A tryptophan sits on a loop of the target, a hydrolase from an unclassified Pseudomonas, followed by a leucine, an aspartate and an arginine. This loop, the helix after it and a second tryptophan form most of the site for an 84-residue helical minibinder. Every structure here is computed, and every statement about binding is inferred from those structures, not measured.

Target sequence: MRQVLLINQVQSTFEPPEWLVDGVRALSAQILTFGALTLHDEAHTPFQQQAGWHPAASDHCMHEADRVFIKHGYGLGREALDCLRELHPERVLVCGVGADSGLLAVGFSLFDAGLTPTLVTDLTIGSWLDRSGHTGMALWAEHLQRVTTRAEVLASLQVAG

Starting binder sequence: MRRRLEILARLSGNPELLAVLTRALFVLDDDDFELVAEALEQDREAADELKEDQDRAVDEAASREEADEAVREVFDDFVREVRQ

Predicted complex (target, then binder):
């Protein structure tokens, strides 16, 4: 199976727990991996005006990635979607931070692009609304349907070889 | 889950309480959920503390599984306290 990994917002801005950082690092070593890095640019996405808060203007992915896509809002931009479409993946595995917010928006962006987003639930947490991620994972399952676990992903790589 | 959602609907005028109880939807059964909702209506400081305890449980865990267990324990401990 041709599949790629997209790790969303695992960066110091969102204070991911060590288990999440360690887990995405371990999985990223086995799969072609991309990062989605959220950086503030008020001219592009006026977070301060609209929400009274904004992400950091500089940060970095806390994991390795073959490419990092910078985003200034919630969803994935056209450049990233075009890059992923050119790979013709059978699915895009998604994990990281913001299951009820930016990660969900990334999921919808991928779905709308026909990229078959699939959430790796045991490598996912939510926003500060529900840090456990349960709310976001329920929304993902309802709207995007496809969920998986790290163990299932690793098993799928053995079959593909 | 229908009963818990009906309770949440009755609390629609209190968005901060709704946010805390939304976390409980996936953890507590109907009876415990109703008990917690009633207690938190009377004690907004306890609602804030539950939110902080849940966040800490996720952040201090060693794994996804431990995070889920710790979050459940936070709510179970509160239920136990309210029932005393």
């Amino acid at each position: 199976m041709r599949q790629v990994l997209l790790i969303n917002q695992v960066q110091s801005t969102f204070e991911p727990p060590e288990w999440l950082v360690d887990g995405v690092r371990a999985l990223s070593a086995q799969i072609l991996t991309f990062g989605a890095l959220t950086l503030h640019d008020e001219a592009h996405t006026p977070f301060q005006q609209q929400a009274g808060w904004h992400p950091a203007a500089s940060d970095h992915c806390m994991h390795e990635a073959d490419r990092v896509f910078i985003k200034h809002g919630y969803g994935l931009g056209r450049e990233a979607l075009d890059c992923l479409r050119e790979l013709h993946p059978e699915r895009v595995l998604v994990c990281g931070v913001g299951a009820d917010s930016g990660l969900l928006a990334v999921g919808f962006s991928l779905f709308d692009a026909g990229l078959t987003p699939t959430l790796v639930t045991d490598l996912t947490i939510g926003s500060w609304l529900d840090r456990s991620g349960h709310t976001g994972m329920a929304l993902w399952a309802e709207h995007l349907q496809r969920v998986t676990t790290r163990a299932e992903v690793l098993a799928s790589l053995q079959v593909a070889g | 889950m229908r009963r818990r959602l009906e309770i949440l609907a009755r609390l629609s005028g209190n968005p901060e309480l709704l946010a805390v109880l939304t976390r409980a939807l996936f953890v507590l059964d109907d009876d415990d959920f109703e008990l917690v909702a009633e207690a938190l209506e009377q004690d907004r400081e306890a609602a804030d503390e539950l939110k902080e305890d849940q966040d800490r449980a996720v952040d201090e865990a060693a794994s996804r599984e431990e995070a889920d267990e710790a979050v459940r324990e936070v709510f179970d401990d509160f239920v136990r306290e309210v029932r005393q």

The starting binder meets the target through its second, fourth and fifth helices. It serves as the first working design, the best sequence so far, from which each candidate is made and against which it is judged.

## Candidate 1: positions 26 and 68

Think of F to L at position 26, with D to E at position 68, as a large downgrade to predicted binding. In helix 2, binder F26 lies against target H134, T135 and A138, whereas leucine reaches only H134. In helix 5, the glutamate keeps the aspartate's hydrogen bond to H134. Lost aromatic packing is a plausible cause, though neither mutation is tested alone.

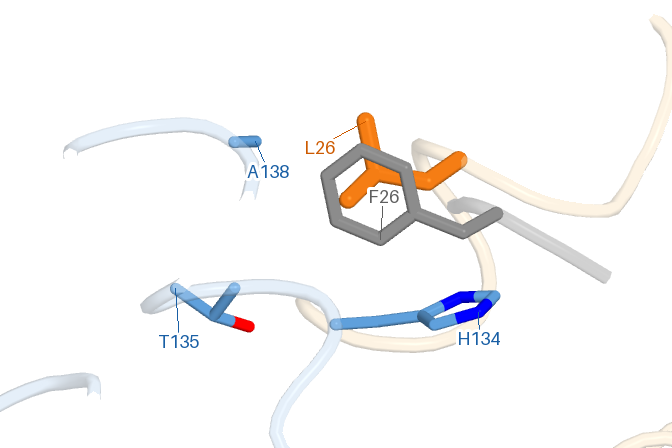
F to L at position 26 is shown with the old side chain gray, the new one orange, and target H134, T135 and A138 blue. The close-ups each come from a single predicted structure, whose polar contacts are dashed; some don't hold up in repeat predictions, and the text doesn't count them.

## Candidate 2: positions 55 and 62

The outcome of D to Y at position 55, with A to V at position 62, is a predicted loss of binding. Binder D55, in helix 4, rests against target W128. Tyrosine keeps that contact and adds packing and a hydrogen bond with target R131, while loop position 62 only grazes target W19 either way. Added contacts need not improve a design.

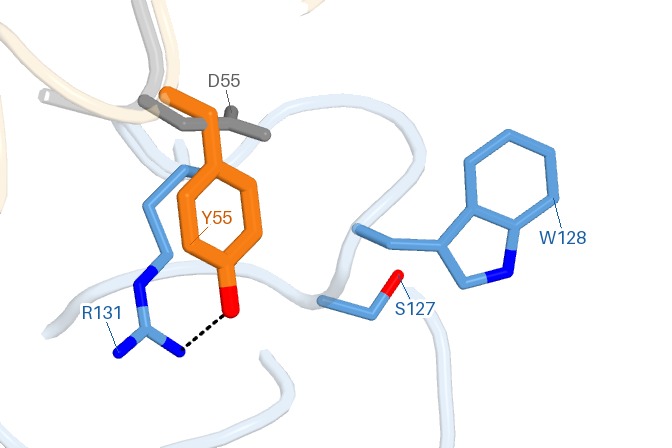
D to Y at position 55 appears beside target S127, W128 and R131.

## Candidate 3: positions 58 and 71

When V to I at position 58 and V to Q at position 71 are introduced, the modelled complex is tighter. In helix 4, isoleucine preserves valine's backbone hydrogen bond to target W19 and its packing against R131 and S132. In helix 5, valine only brushes target S132, while the longer, polar glutamine also brushes D130 and H134. Binder P15 and A19 now meet target W128, and A19 meets L129 too. Both mutations enter the working design, with their separate effects unresolved.

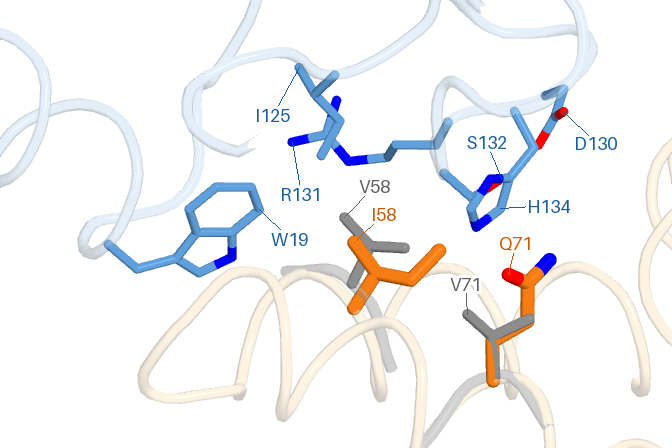
V to I at position 58 and V to Q at position 71 appear with target W19, I125, D130, R131, S132 and H134.

## Candidate 4: position 23

Think of R to L at position 23 as neutral for predicted binding. Binder R23, in helix 2, hydrogen-bonds to the backbone of target W128 and L129 and leans on D130. Leucine gives up those bonds and only skims the surface. New hydrogen bonds from binder K51 and D55 may compensate. The working design keeps R23.

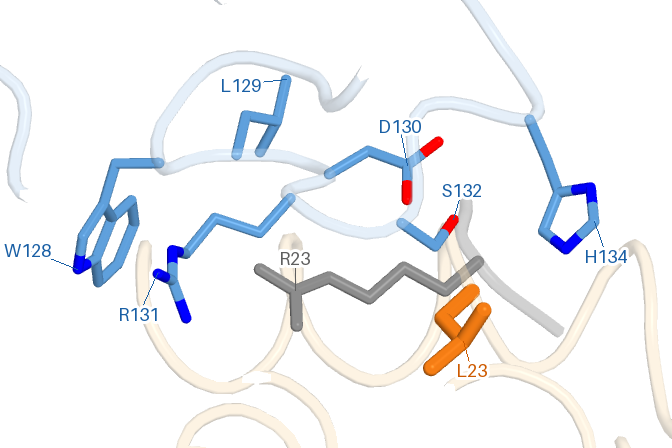
R to L at position 23 appears with target W128 through S132 and H134.

## Candidate 5: positions 15 and 23

The outcome of P to R at position 15, with R to K at position 23, is a large loss of computed binding. Both lie in helix 2. Position 15 still touches target W128, and lysine keeps the contact with target D130 but not the backbone hydrogen bonds. Binder A67 also leaves target W19. Since leucine loses the same bonds at no evident cost, they are unlikely to be the whole explanation.

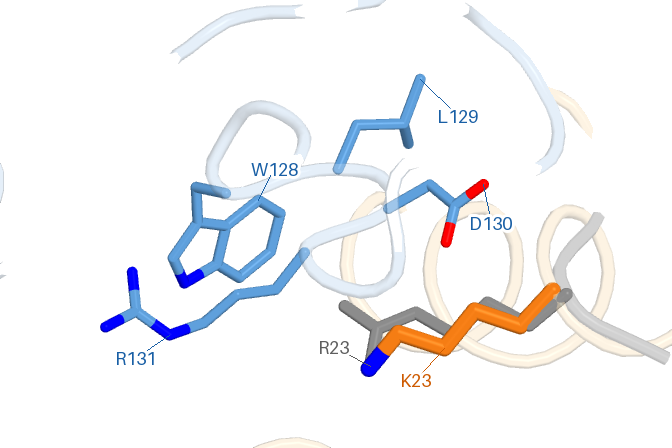
R to K at position 23 appears beside target W128, L129, D130 and R131.

## Candidate 6: position 4

When R to K at position 4 is introduced, the complex is predicted to be weaker. Neither side chain makes a lasting target contact from helix 1, yet binder P15, A19 and K51 all lose contact with target W128. The effect is presumably indirect, perhaps a shift in how the helices sit.

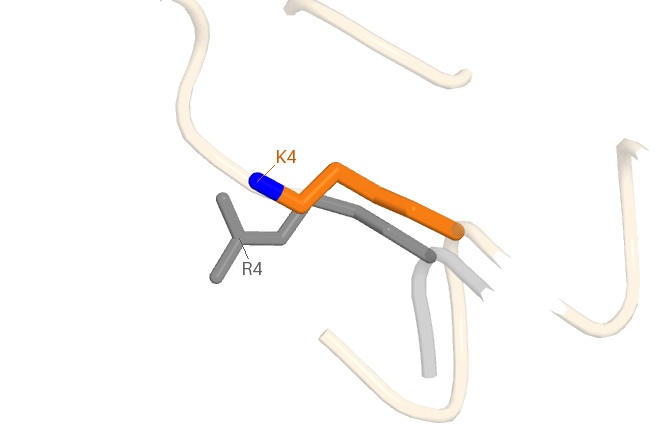
R to K at position 4 is shown with no target residue close enough to draw.

## Candidate 7: position 48

Think of D to E at position 48 as an upgrade to predicted binding. This helix 4 side chain keeps its charge and grows by one methylene. Neither version holds on to the target, so the contacts do not explain the gain. E48 joins the working design.

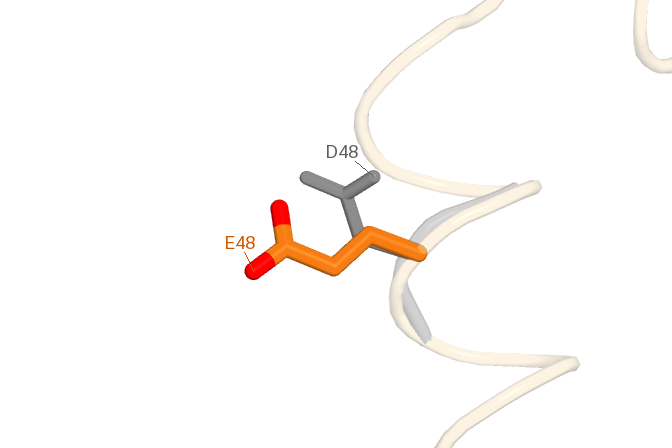
D to E at position 48 is shown with no target residue nearby.

## Candidate 8: position 55

The outcome of D to Y at position 55, now on its own, is a large predicted loss of binding. In the current working design, D55 lies against target R131. Tyrosine adds packing against target W128 and a hydrogen bond to its backbone, but binder A19 loses target W128 and L129, and binder T22 loses L129. The bulky ring may win its contacts at the expense of helix 2.

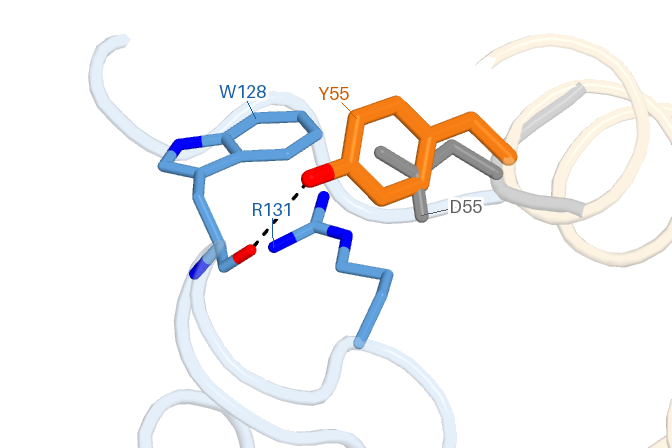
D to Y at position 55 appears with target W128 and R131.

## Candidate 9: positions 22 and 51

When T to M at position 22 and K to V at position 51 are introduced, the modelled complex is weaker. In helix 2, methionine touches target L129 and T135 as threonine does. In helix 4, the short valine loses lysine's contact with target W128, and binder A19 separately loses L129. Thinner coverage of this loop may be responsible, but neither mutation can be singled out.

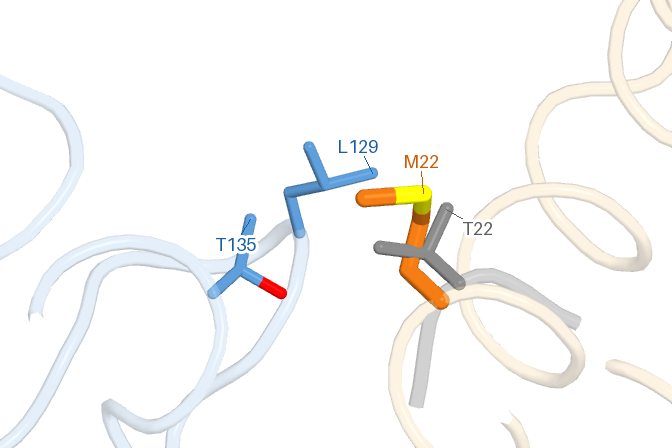
T to M at position 22 appears beside target L129 and T135.

## Candidate 10: position 58

Think of I to Y at position 58 as a large downgrade to expected binding. Tyrosine retains isoleucine's contacts and adds packing against target W19, while binder A67 loses its own contact with that tryptophan. The ring may be too large for this space.

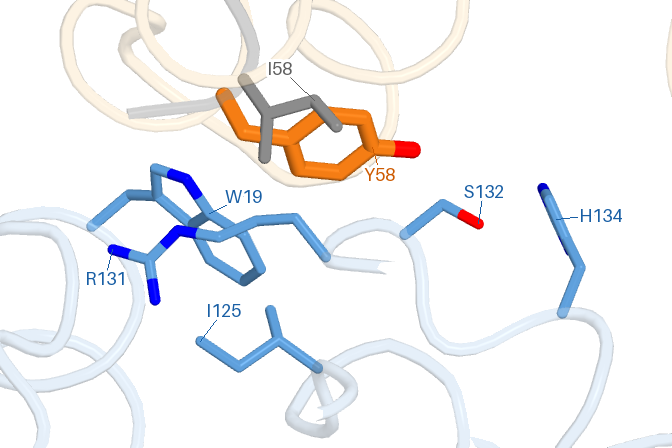
I to Y at position 58 appears among target W19, I125, R131, S132 and H134.

## Candidate 11: positions 16 and 58

The outcome of E to M at position 16, with I to M at position 58, is a large loss of predicted binding. Position 16, in helix 2, gives up a faint contact with target W128. Binder M58 reaches further than isoleucine, adding packing against target P17, W19 and I125, but binder A19 and K51 come away from target W128. This fits a size limit at position 58, although the other mutation may contribute.

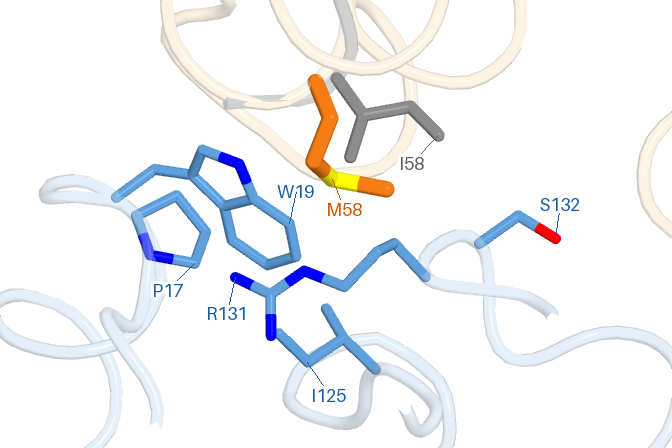
I to M at position 58 appears among target P17, W19, I125, R131 and S132.

## Candidate 12: position 42

When Q to E at position 42 is introduced, predicted binding is essentially no different. This binder loop residue has no stable target contact before or after, which probably explains why the added charge matters little. The working design keeps Q42.

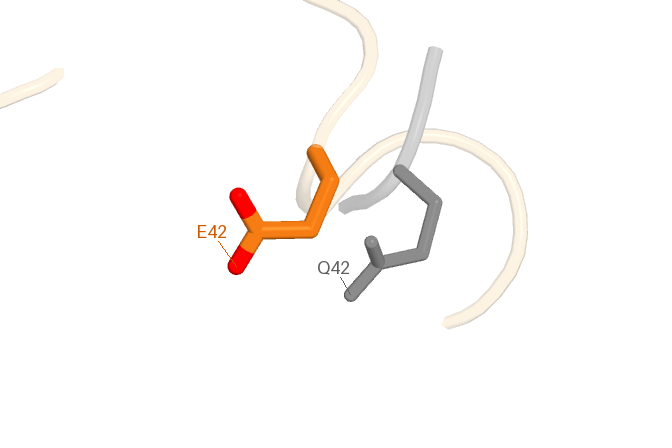
Q to E at position 42 is shown with no target residue within drawing range.

## Candidate 13: position 71

Think of Q to V at position 71, a return to the starting residue, as a large downgrade to modelled binding. Glutamine's light contacts with target D130, S132 and H134 disappear. Binder A19 also loses target W128, and binder R23 loses its hydrogen bonds to the target backbone. This reversal isolates a contribution from Q71, whose amide may suit the polar patch and help seat helix 2.

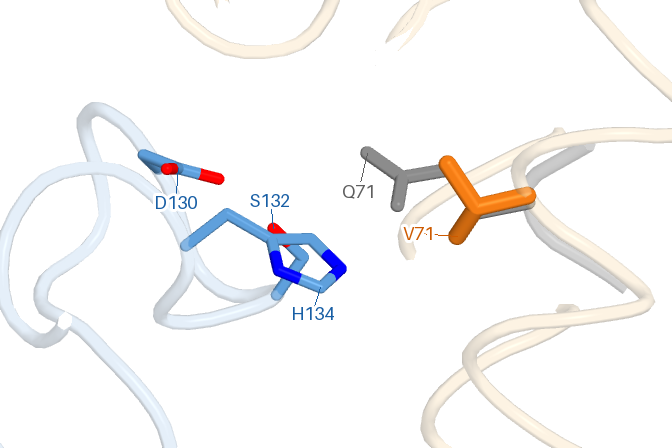
Q to V at position 71 appears near target D130, S132 and H134.

## Candidate 14: position 72

The outcome of R to Q at position 72 is no real change in predicted binding. Although it neighbours Q71 in helix 5, this position makes no persistent target contact with either side chain. The working design keeps R72.

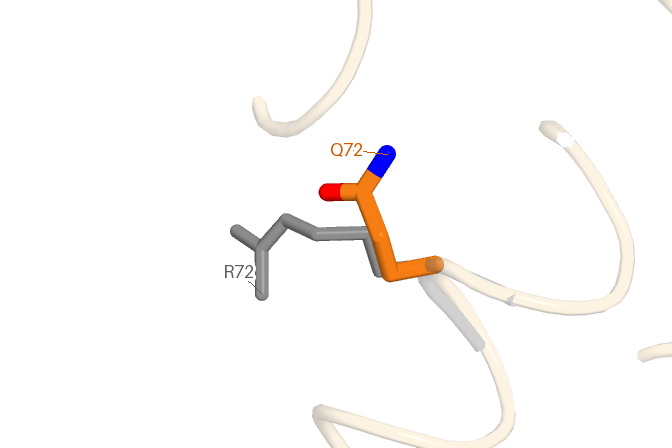
R to Q at position 72 is shown with no target residue close by.

## Candidate 15: position 59

When D to Y at position 59 is introduced, the complex is predicted to be much weaker. Binder D59, in helix 4, forms a salt bridge with target R131, which neutral tyrosine cannot replace. Losing that charge pair is a likely cause, but the candidate cannot be placed reliably on the target, so its contacts are unknown.

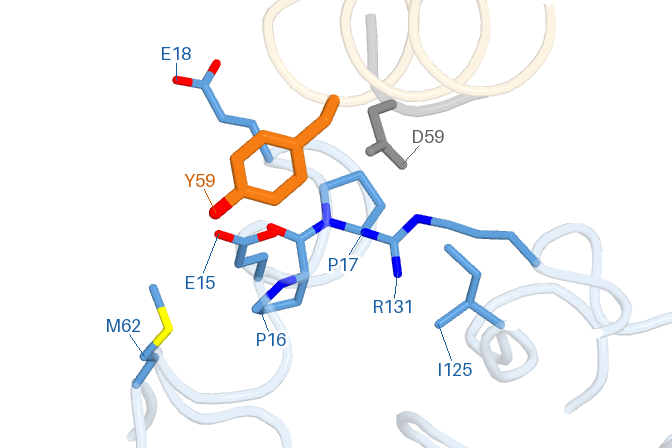
D to Y at position 59 is laid onto the working design's pose, near target residues including P17, E18, I125 and R131.

## The resulting design

The best design overall is candidate 7, which carries D to E at position 48, V to I at position 58 and V to Q at position 71. It is predicted to bind better than the starting binder, and its interface is modelled with confidence.

Final binder sequence: MRRRLEILARLSGNPELLAVLTRALFVLDDDDFELVAEALEQDREAAEELKEDQDRAIDEAASREEADEAQREVFDDFVREVRQ

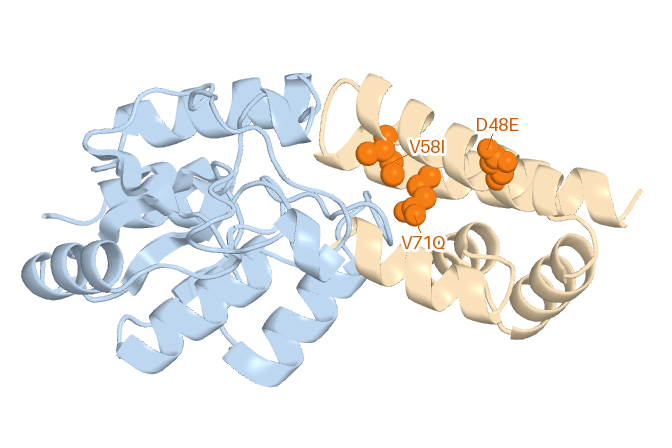
The whole final complex shows the target in pale blue, the binder in pale orange, and the side chains that differ from the start as orange spheres.

## What this target wants

The predictions favor a binder that covers target W128 and L129 with several modest contacts, here from P15, A19, T22 and K51. They also favor an acidic side chain at position 59 opposite target R131, a medium, branched hydrophobe at 58, and glutamine over valine at 71. Glutamate is preferred to aspartate at 48, for no visible reason.

Along the target helix bearing H134, binder F26 and D68 appear worth keeping, though they are tested only together. Binder R64 links target W19, D122, T124, S132 and H134, but is never varied. Position 23 accepts arginine or leucine, and positions 42 and 72 tolerate the charge changes tried.

The predictions disfavor tyrosine at positions 55, 58 and 59. In particular, they warn against a larger side chain that gains contacts of its own while other binder residues lose their hold on either of the target's two interface tryptophans.